# Tuning a nanobody against a Klebsiella HNH endonuclease family protein

The target was an HNH endonuclease family protein from Klebsiella pneumoniae, possibly a single domain of it. The site was a mostly helical surface mixing hydrophobic, polar and charged side chains.

Target sequence: YGSLEEDGSADPHTRDVLLLQSMLRITYTSPRTMHWITKVLRWLSVKAPRDVKHADLADLLKGYARSKVKETFSFEKDQQPQGFGISRIVFSYLDYLLLSDSSKRDFKFQFRTSIEHFYPQHPDKEQSGAVVSGSSLNLLGNLALVSVSANSKFSNSLPRAKAENFKDTIELQSPKLKRMAEITRNTNWDDQQITAHHEAMVTLLRDDVSLVEASGRSNPGR

Starting nanobody: EVQLAESGGGLVEPGGSLRLSCAASGRTIGNDNVGWGRQAPGKQRELVATILYDDFARYVDSVKGRFTISRDNAKNTVYLQMNSLKPEDTAVYYCNARRMGSSFGENISWGQGTQVTVSS

Computed backbone of the complex, before any changes:
């Protein structure tokens, strides 16, 4: 079959497949970028229906996402993408990685095409707020993927105004953005919080994407 | 410069529990991203769990629901609570810390490791 309809199983692997498939579907929407569908169809074409396990399919979809992150996101300081140069799969996969098992039940990936600057590029200077350096503004630590309508609602609002006035919108859009809003409500959102969140997000990607290579550390005496 | 000391390993029966500790000295690690890895005989080292500076935790699938990583900043220590242990969990367990503010994951410090053996 050409479609990935999941049976009504309640097991965690079925839910994970649905979530990962929706993540890829909203990220890769053109025929030139839909290679993940071809990979899934080829994988299915060599299996009897009884041999199709949701855990293996989830692993295939994660593997595809990891490969795309590796292609588009350098972990080298001088080559790391910024701003609108960050591929959408990086945001979408981070959002997936940030979901707890219980949150996976309720979260739905929506079409999102706008990169949101949580500290805005053109802040309203009449509002009291943290000053953010130009070097922090375009870091992954200050960015999230949202819908066009959410981006319009946020406008040039400062981070505290976004976090307080648009809580429901933020929670529907992005687990990453939700965390940025929570940090803002609990403390602040300046260069320190942006840098800390940035390094945490890069750590999360590196650990997940490079599992075999990252976990292959030699154990010689020091 | 940080020094990491793992402890709490040992011999345990299948289904049992152990709590590993990663105590840091030389500097605080409360703002670090800290991880646990393990290496079984004849296998490559694998990442087991990560705790981010803000206490977000992530686990490899094989340990989800059985292992819990946690942090006690007052003691400058990170823990790995391991429940429902299986023979497949037998390995040397290592912790690592990634220095805050150094950019892009460069300054990783590793401990010496603690042996966990699960057998009847």
């Amino acid at each position: 079959y050409g479609s990935l309809e999941e049976d009504g199983s309640a097991d965690p692997h079925t839910r994970d497949v649905l979530l990962l498939q929706s993540m890829l579907r909203i990220t890769y929407t053109s025929p030139r970028t839909m290679h993940w569908i071809t990979k899934v169809l080829r994988w299915l074409s060599v299996k009897a229906p009884r041999d199709v396990k949701h855990a293996d399919l989830a692993d295939l979809l994660k593997g595809y996402a990891r490969s795309k992150v590796k292609e588009t996101f350098s972990f080298e300081k001088d080559q790391q993408p910024q701003g609108f140069g960050i591929s959408r799969i990086v945001f979408s996969y981070l959002d997936y990685l940030l979901l707890s098992d219980s949150s996976k039940r309720d979260f739905k990936f929506q079409f999102r095409t706008s990169i949101e600057h949580f500290y805005p590029q053109h802040p309203d200077k009449e509002q009291s707020g943290a000053v953010v350096s130009g070097s922090s503004l375009n870091l992954l630590g200050n960015l999230a993927l949202v819908s066009v309508s959410a981006n319009s609602k946020f406008s040039n609002s400062l981070p505290r105004a976004k976090a307080e006035n648009f809580k429901d919108t933020i929670e529907l859009q992005s687990p990453k953005l939700k965390r940025m809003a929570e940090i803002t409500r609990n403390t602040n959102w300046d260069d320190q919080q942006i840098t800390a969140h940035h390094e945490a997000m890069v750590t999360l990607l590196r650990d997940d994407v490079s599992l075999v290579e990252a976990s292959g550390r030699s154990n010689p005496g020091r | 410069e940080v020094q990491l000391a793992e402890s709490g390993g040992g011999l345990v029966e299948p289904g049992g529990s152990l709590r590993l500790s990663c105590a840091a000295s030389g500097r605080t690690i409360g703002n670090d991203n800290v991880g646990w890895g393990r290496q079984a005989p004849g296998k490559q080292r694998e990442l087991v769990a990560t705790i981010l500076y803000d206490d977000f935790a992530r686990y490899v699938d094989s340990v989800k629901g059985r292992f819990t990583i946690s942090r006690d900043n007052a003691k400058n220590t990170v823990y790995l609570q391991m429940n429902s242990l299986k023979p497949e969990d037998t390995a040397v367990y290592y912790c690592n810390a990634r220095r805050m503010g150094s950019s892009f994951g460069e300054n990783i410090s590793w401990g010496q490791g603690t042996q966990v053996t699960v057998s009847s």

All structures and binding outcomes here were computed, not measured. Numbering runs sequentially along each chain rather than by an antibody scheme, and "the parent" means the best design so far.

## Round 1: L52D, S103G, G105Y

The L52D/S103G/G105Y variant was predicted to be a far weaker binder than the parent, and could not be placed reliably. Binder L52 had rested against target A200 and T203, S103 had made a backbone hydrogen bond with target E199, and G105 had grazed target R206. Burying a carboxylate in place of leucine was plausibly costly, though any of the substitutions could have contributed.

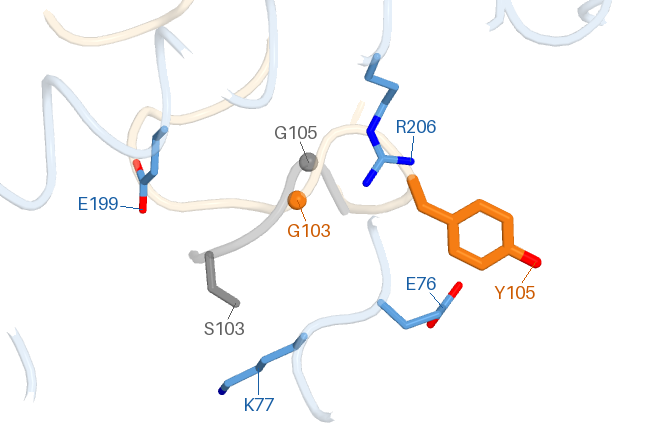
G105Y and S103G laid onto the parent's pose, with old side chains gray, new ones orange, and target E76, K77, E199 and R206 blue. Dashes in these pictures mark polar contacts in a single prediction; only those that persist from model to model count as bonds in the text.

## Round 2: L52W, Y53W, S102K

As a result of L52W, Y53W and S102K, much predicted affinity was lost. In CDR2, L52 and Y53 had covered target A196, A200 and T203, while CDR3's S102 only brushed target E199. Alanines let a partner approach a helix closely, so two tryptophans may have been too bulky, but there was no dependable pose to check.

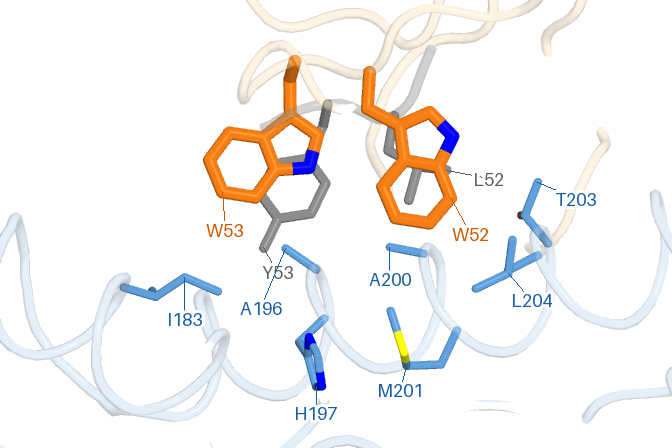
L52W and Y53W beside target I183, A196, A200 and T203.

## Round 3: L52F, R58E, S102T

With L52F, R58E and S102T, modelled binding came out far weaker than the parent's, with no convincing pose. Binder R58 had formed a salt bridge with target D208, despite lying near target R66. Glutamate would turn that bridge into repulsion, and phenylalanine may have crowded the leucine's spot.

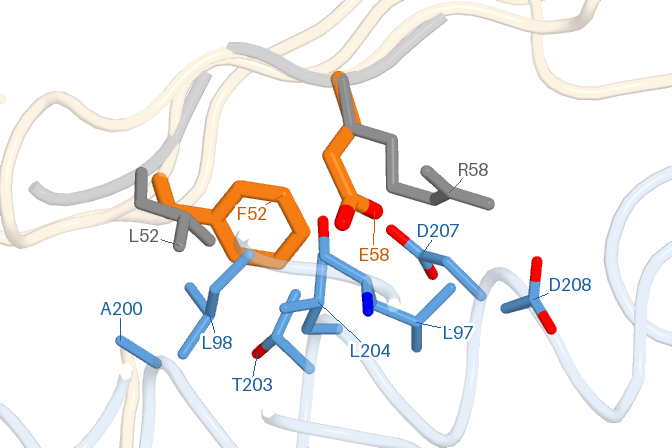
R58E and L52F laid onto the parent's pose, near target A200, T203, L204 and D208.

## Round 4: L52Y, F56Q, R58S

Set against the parent, the L52Y/F56Q/R58S variant was a far weaker predicted binder, and its placement was uncertain. Binder F56 had nestled against target L98, R179 and L204. Glutamine probably covered those leucines poorly, serine could not replace the bridge to target D208, and binder position 52 again had a ring to accommodate.

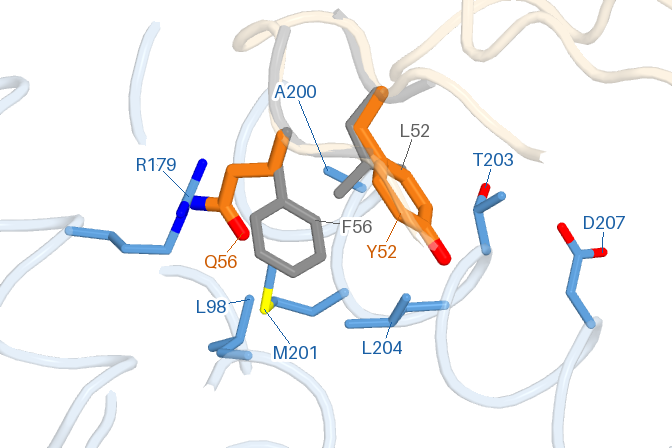
L52Y and F56Q laid onto the parent's pose, near target L98, R179, A200 and L204.

## Round 5: G101S, S103Y, F104R

G101S, S103Y and F104R together cost predicted affinity. The pose moved, and binder positions 101 and 103 lost their backbone hydrogen bonds with target E199. F104 had lain against target K77, Q80 and H198 and made a backbone hydrogen bond with R206, whereas arginine merely skimmed target E76 and D78. CDR3 appeared to have loosened, and the starting design remained the parent.

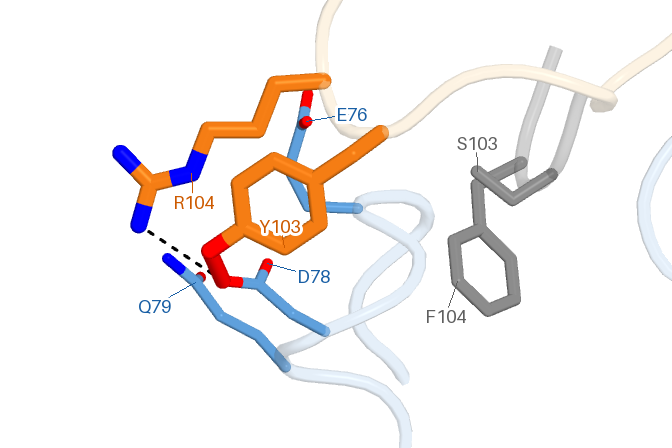
F104R and S103Y near target E76, D78 and Q79, with the parent laid onto the new pose.

## Round 6: N31Y, Y53F, D55G

With N31Y, Y53F and D55G, computed binding came out stronger, and this variant became the parent. In CDR1, N31 had lacked a steady partner, but tyrosine hydrogen-bonded to target Q192 and Q193 and leaned on A196. Binder F53 kept target A196 and A200 and added I183 and H197. G55 grazed target R179, where aspartate had made no lasting contact.

The pose shifted, bringing binder D54 against target I183. Binder G101 lost its hydrogen bond, and D61 left both a salt bridge with target K62 and a like-charge approach to target D59. Broader aromatic coverage of the helical surface was a likely source of the gain.

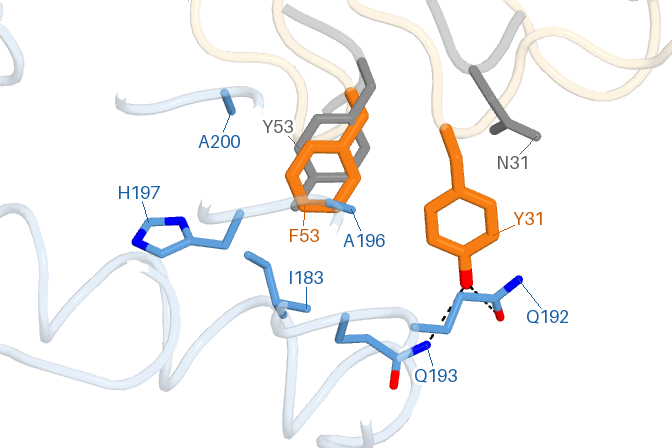
Y53F and N31Y beside target I183, Q192, Q193, A196, H197 and A200.

## Round 7: R99L, F104R, I108E

The R99L/F104R/I108E variant was a stronger predicted binder than the parent and was carried forward. The contacts did not explain why. Binder positions 99 and 108 had no stable partners before or after, and R104 gave up the phenylalanine's contacts, by then with target F75 and R206. The pose also moved, taking binder R98 off target T203.

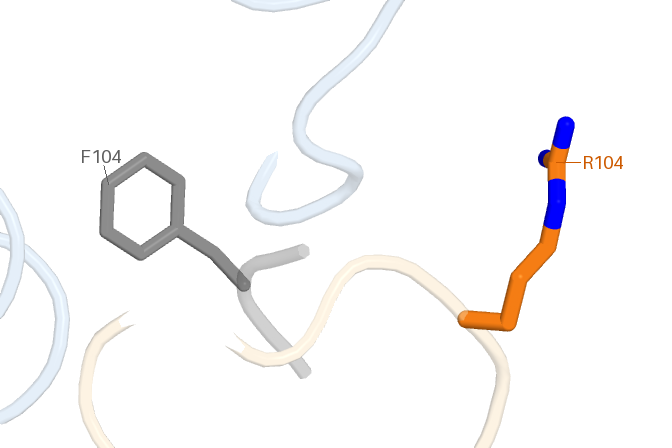
F104R with the parent laid onto the new pose and no target residue close enough to draw.

## Round 8: N33V, F56Y, R98Y

As a result of N33V, F56Y and R98Y, predicted affinity fell sharply, and no reliable pose emerged. Valine could not reproduce binder N33's hydrogen bond to target T203, nor tyrosine binder R98's salt bridge with target D207. F56Y may also have pushed a hydroxyl into the hydrophobic patch around target L98.

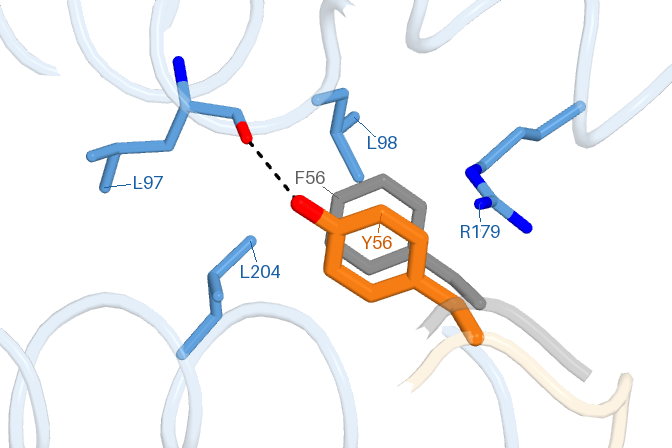
F56Y beside target L97, L98, R179 and L204.

## Round 9: Y31W, N33G, D54A

With Y31W, N33G and D54A, modelled binding came out far weaker, leaving the complex poorly defined. The replaced side chains had supplied hydrogen bonds to target Q192, Q193 and T203, plus binder D54's salt bridge with target R179. Disturbing these polar anchors together was probably too much.

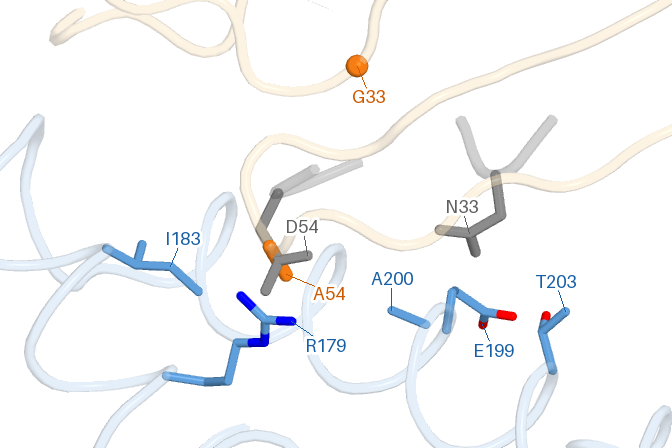
D54A and N33G beside target R179, I183, A200 and T203.

## Round 10: F53K, F56Q, M100V

Compared with the parent, the F53K/F56Q/M100V variant was expected to bind far more weakly, and had no trustworthy pose. Binder F53 had covered target I183, A196, H197 and A200, and F56 target L98 and R179, so charged or polar replacements likely sacrificed hydrophobic packing. Binder M100 had touched target T195 and A196, but valine's effect could not be separated out.

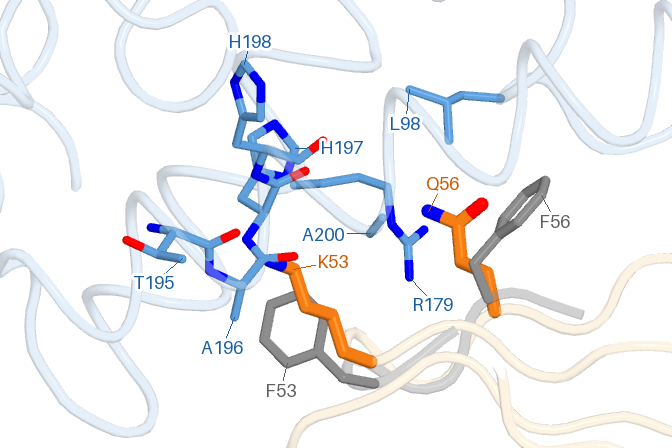
F53K and F56Q laid onto the parent's pose, near target L98, R179, A196 and A200.

## Round 11: N33G, F56S, S102T

N33G, F56S and S102T brought a large loss of predicted affinity, with no clear docking position. Glycine removed the side chain that had bonded to target T203, and serine presumably left a gap beside target L98 and R179. Binder S102 had only brushed target K77, making it a less likely cause.

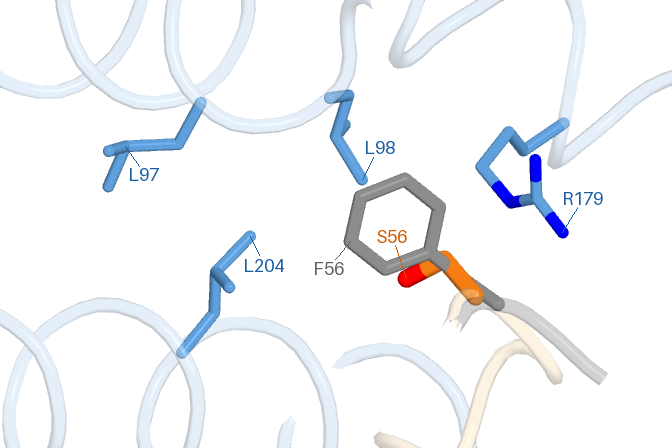
F56S laid onto the parent's pose, near target L97, L98, R179 and L204.

## Round 12: I29L, F53Y, M100A

With I29L, F53Y and M100A, computed binding came out about equal, so the parent was kept. Binder position 29 stayed off the interface, Y53 and D54 lost target I183, and A100 traded target T195 and A196 for a glancing contact with E199. In the shifted pose, binder N33 also lost its hydrogen bond. Perhaps in compensation, binder R58 met target L204 and G101 regained its backbone bond with target E199.

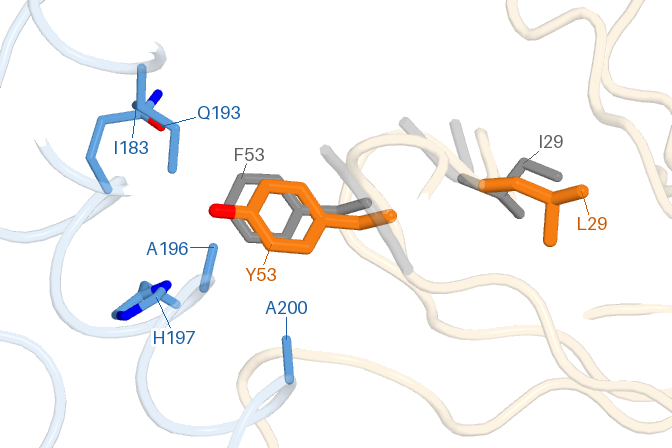
F53Y and I29L with target I183, Q193, A196, H197 and A200.

## Round 13: Y59T, M100V, G101S

The Y59T/M100V/G101S variant was a stronger predicted binder and became the parent. Binder V100 kept target T195 and A196, added E199, and made a backbone hydrogen bond with K77. Binder S101 now grazed target T195, while position 59 still had no steady partner. Elsewhere, binder K64 gained a salt bridge with target D101, and R98 returned to target T203.

The branched valine may have steadied CDR3, although no substitution was tested alone. Both M100V and G101S had appeared in losing variants, so context seemed to matter.

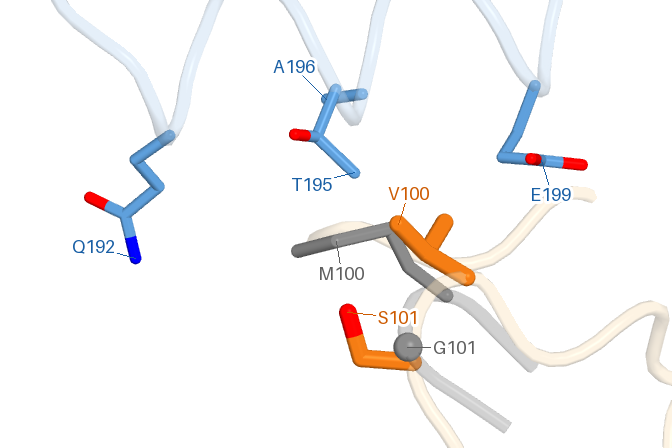
M100V and G101S beside target Q192, T195, A196 and E199.

## Round 14: T50L, L52F, F56R

As a result of T50L, L52F and F56R, predicted affinity dropped steeply, with no credible pose, and the parent stayed. Leucine lacked the hydroxyl that binder T50 could offer target D207. Phenylalanine again enlarged binder position 52, and R56 would have put a positive charge near target R179 and the neighboring leucines.

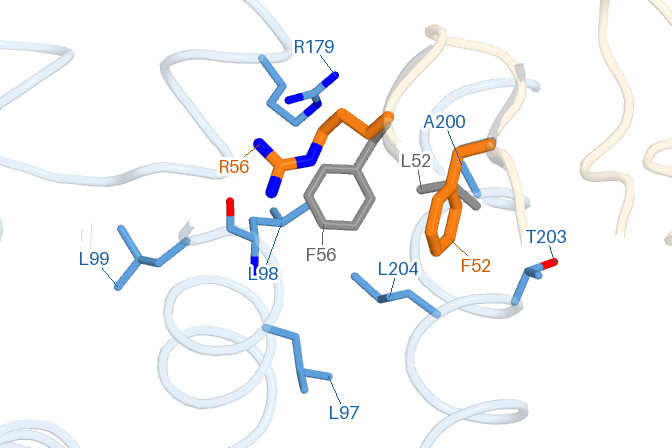
F56R and L52F laid onto the parent's pose, near target L98, R179, A200 and L204.

## What the predictions favored

The best design came from round 13 and was predicted to bind far better than the start. It carried N31Y, Y53F, D55G, Y59T, R99L, M100V, G101S, F104R and I108E.

Final sequence: EVQLAESGGGLVEPGGSLRLSCAASGRTIGYDNVGWGRQAPGKQRELVATILFDGFARTVDSVKGRFTISRDNAKNTVYLQMNSLKPEDTAVYYCNARLVSSSRGENESWGQGTQVTVSS

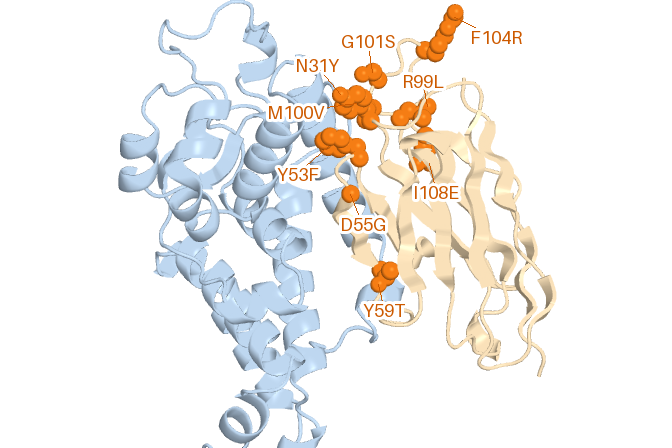
The final complex, with the target pale blue, the binder pale orange and side chains that differ from the start as orange spheres.

The predictions favored a hydrophobic CDR2 core: leucine at 52 over target A200 and T203, phenylalanine or possibly tyrosine at 53 over target A196 and H197, and phenylalanine at 56 against target L98 and L204. Binder Y31 and V100 extended this coverage toward target Q192 and T195.

Around that core, they favored matched polar partners: binder N33 with target T203, T50 and R98 with target D207, D54 with target R179, R58 with target D208, and K64 with target D101.

They argued against charging or enlarging binder position 52, making 56 more polar, or stripping away those polar anchors. Every variant that altered binder 33, 52 or 56 fared far worse, though always alongside other substitutions. Binder position 31 and CDR3 beyond R98 appeared to leave more room for change.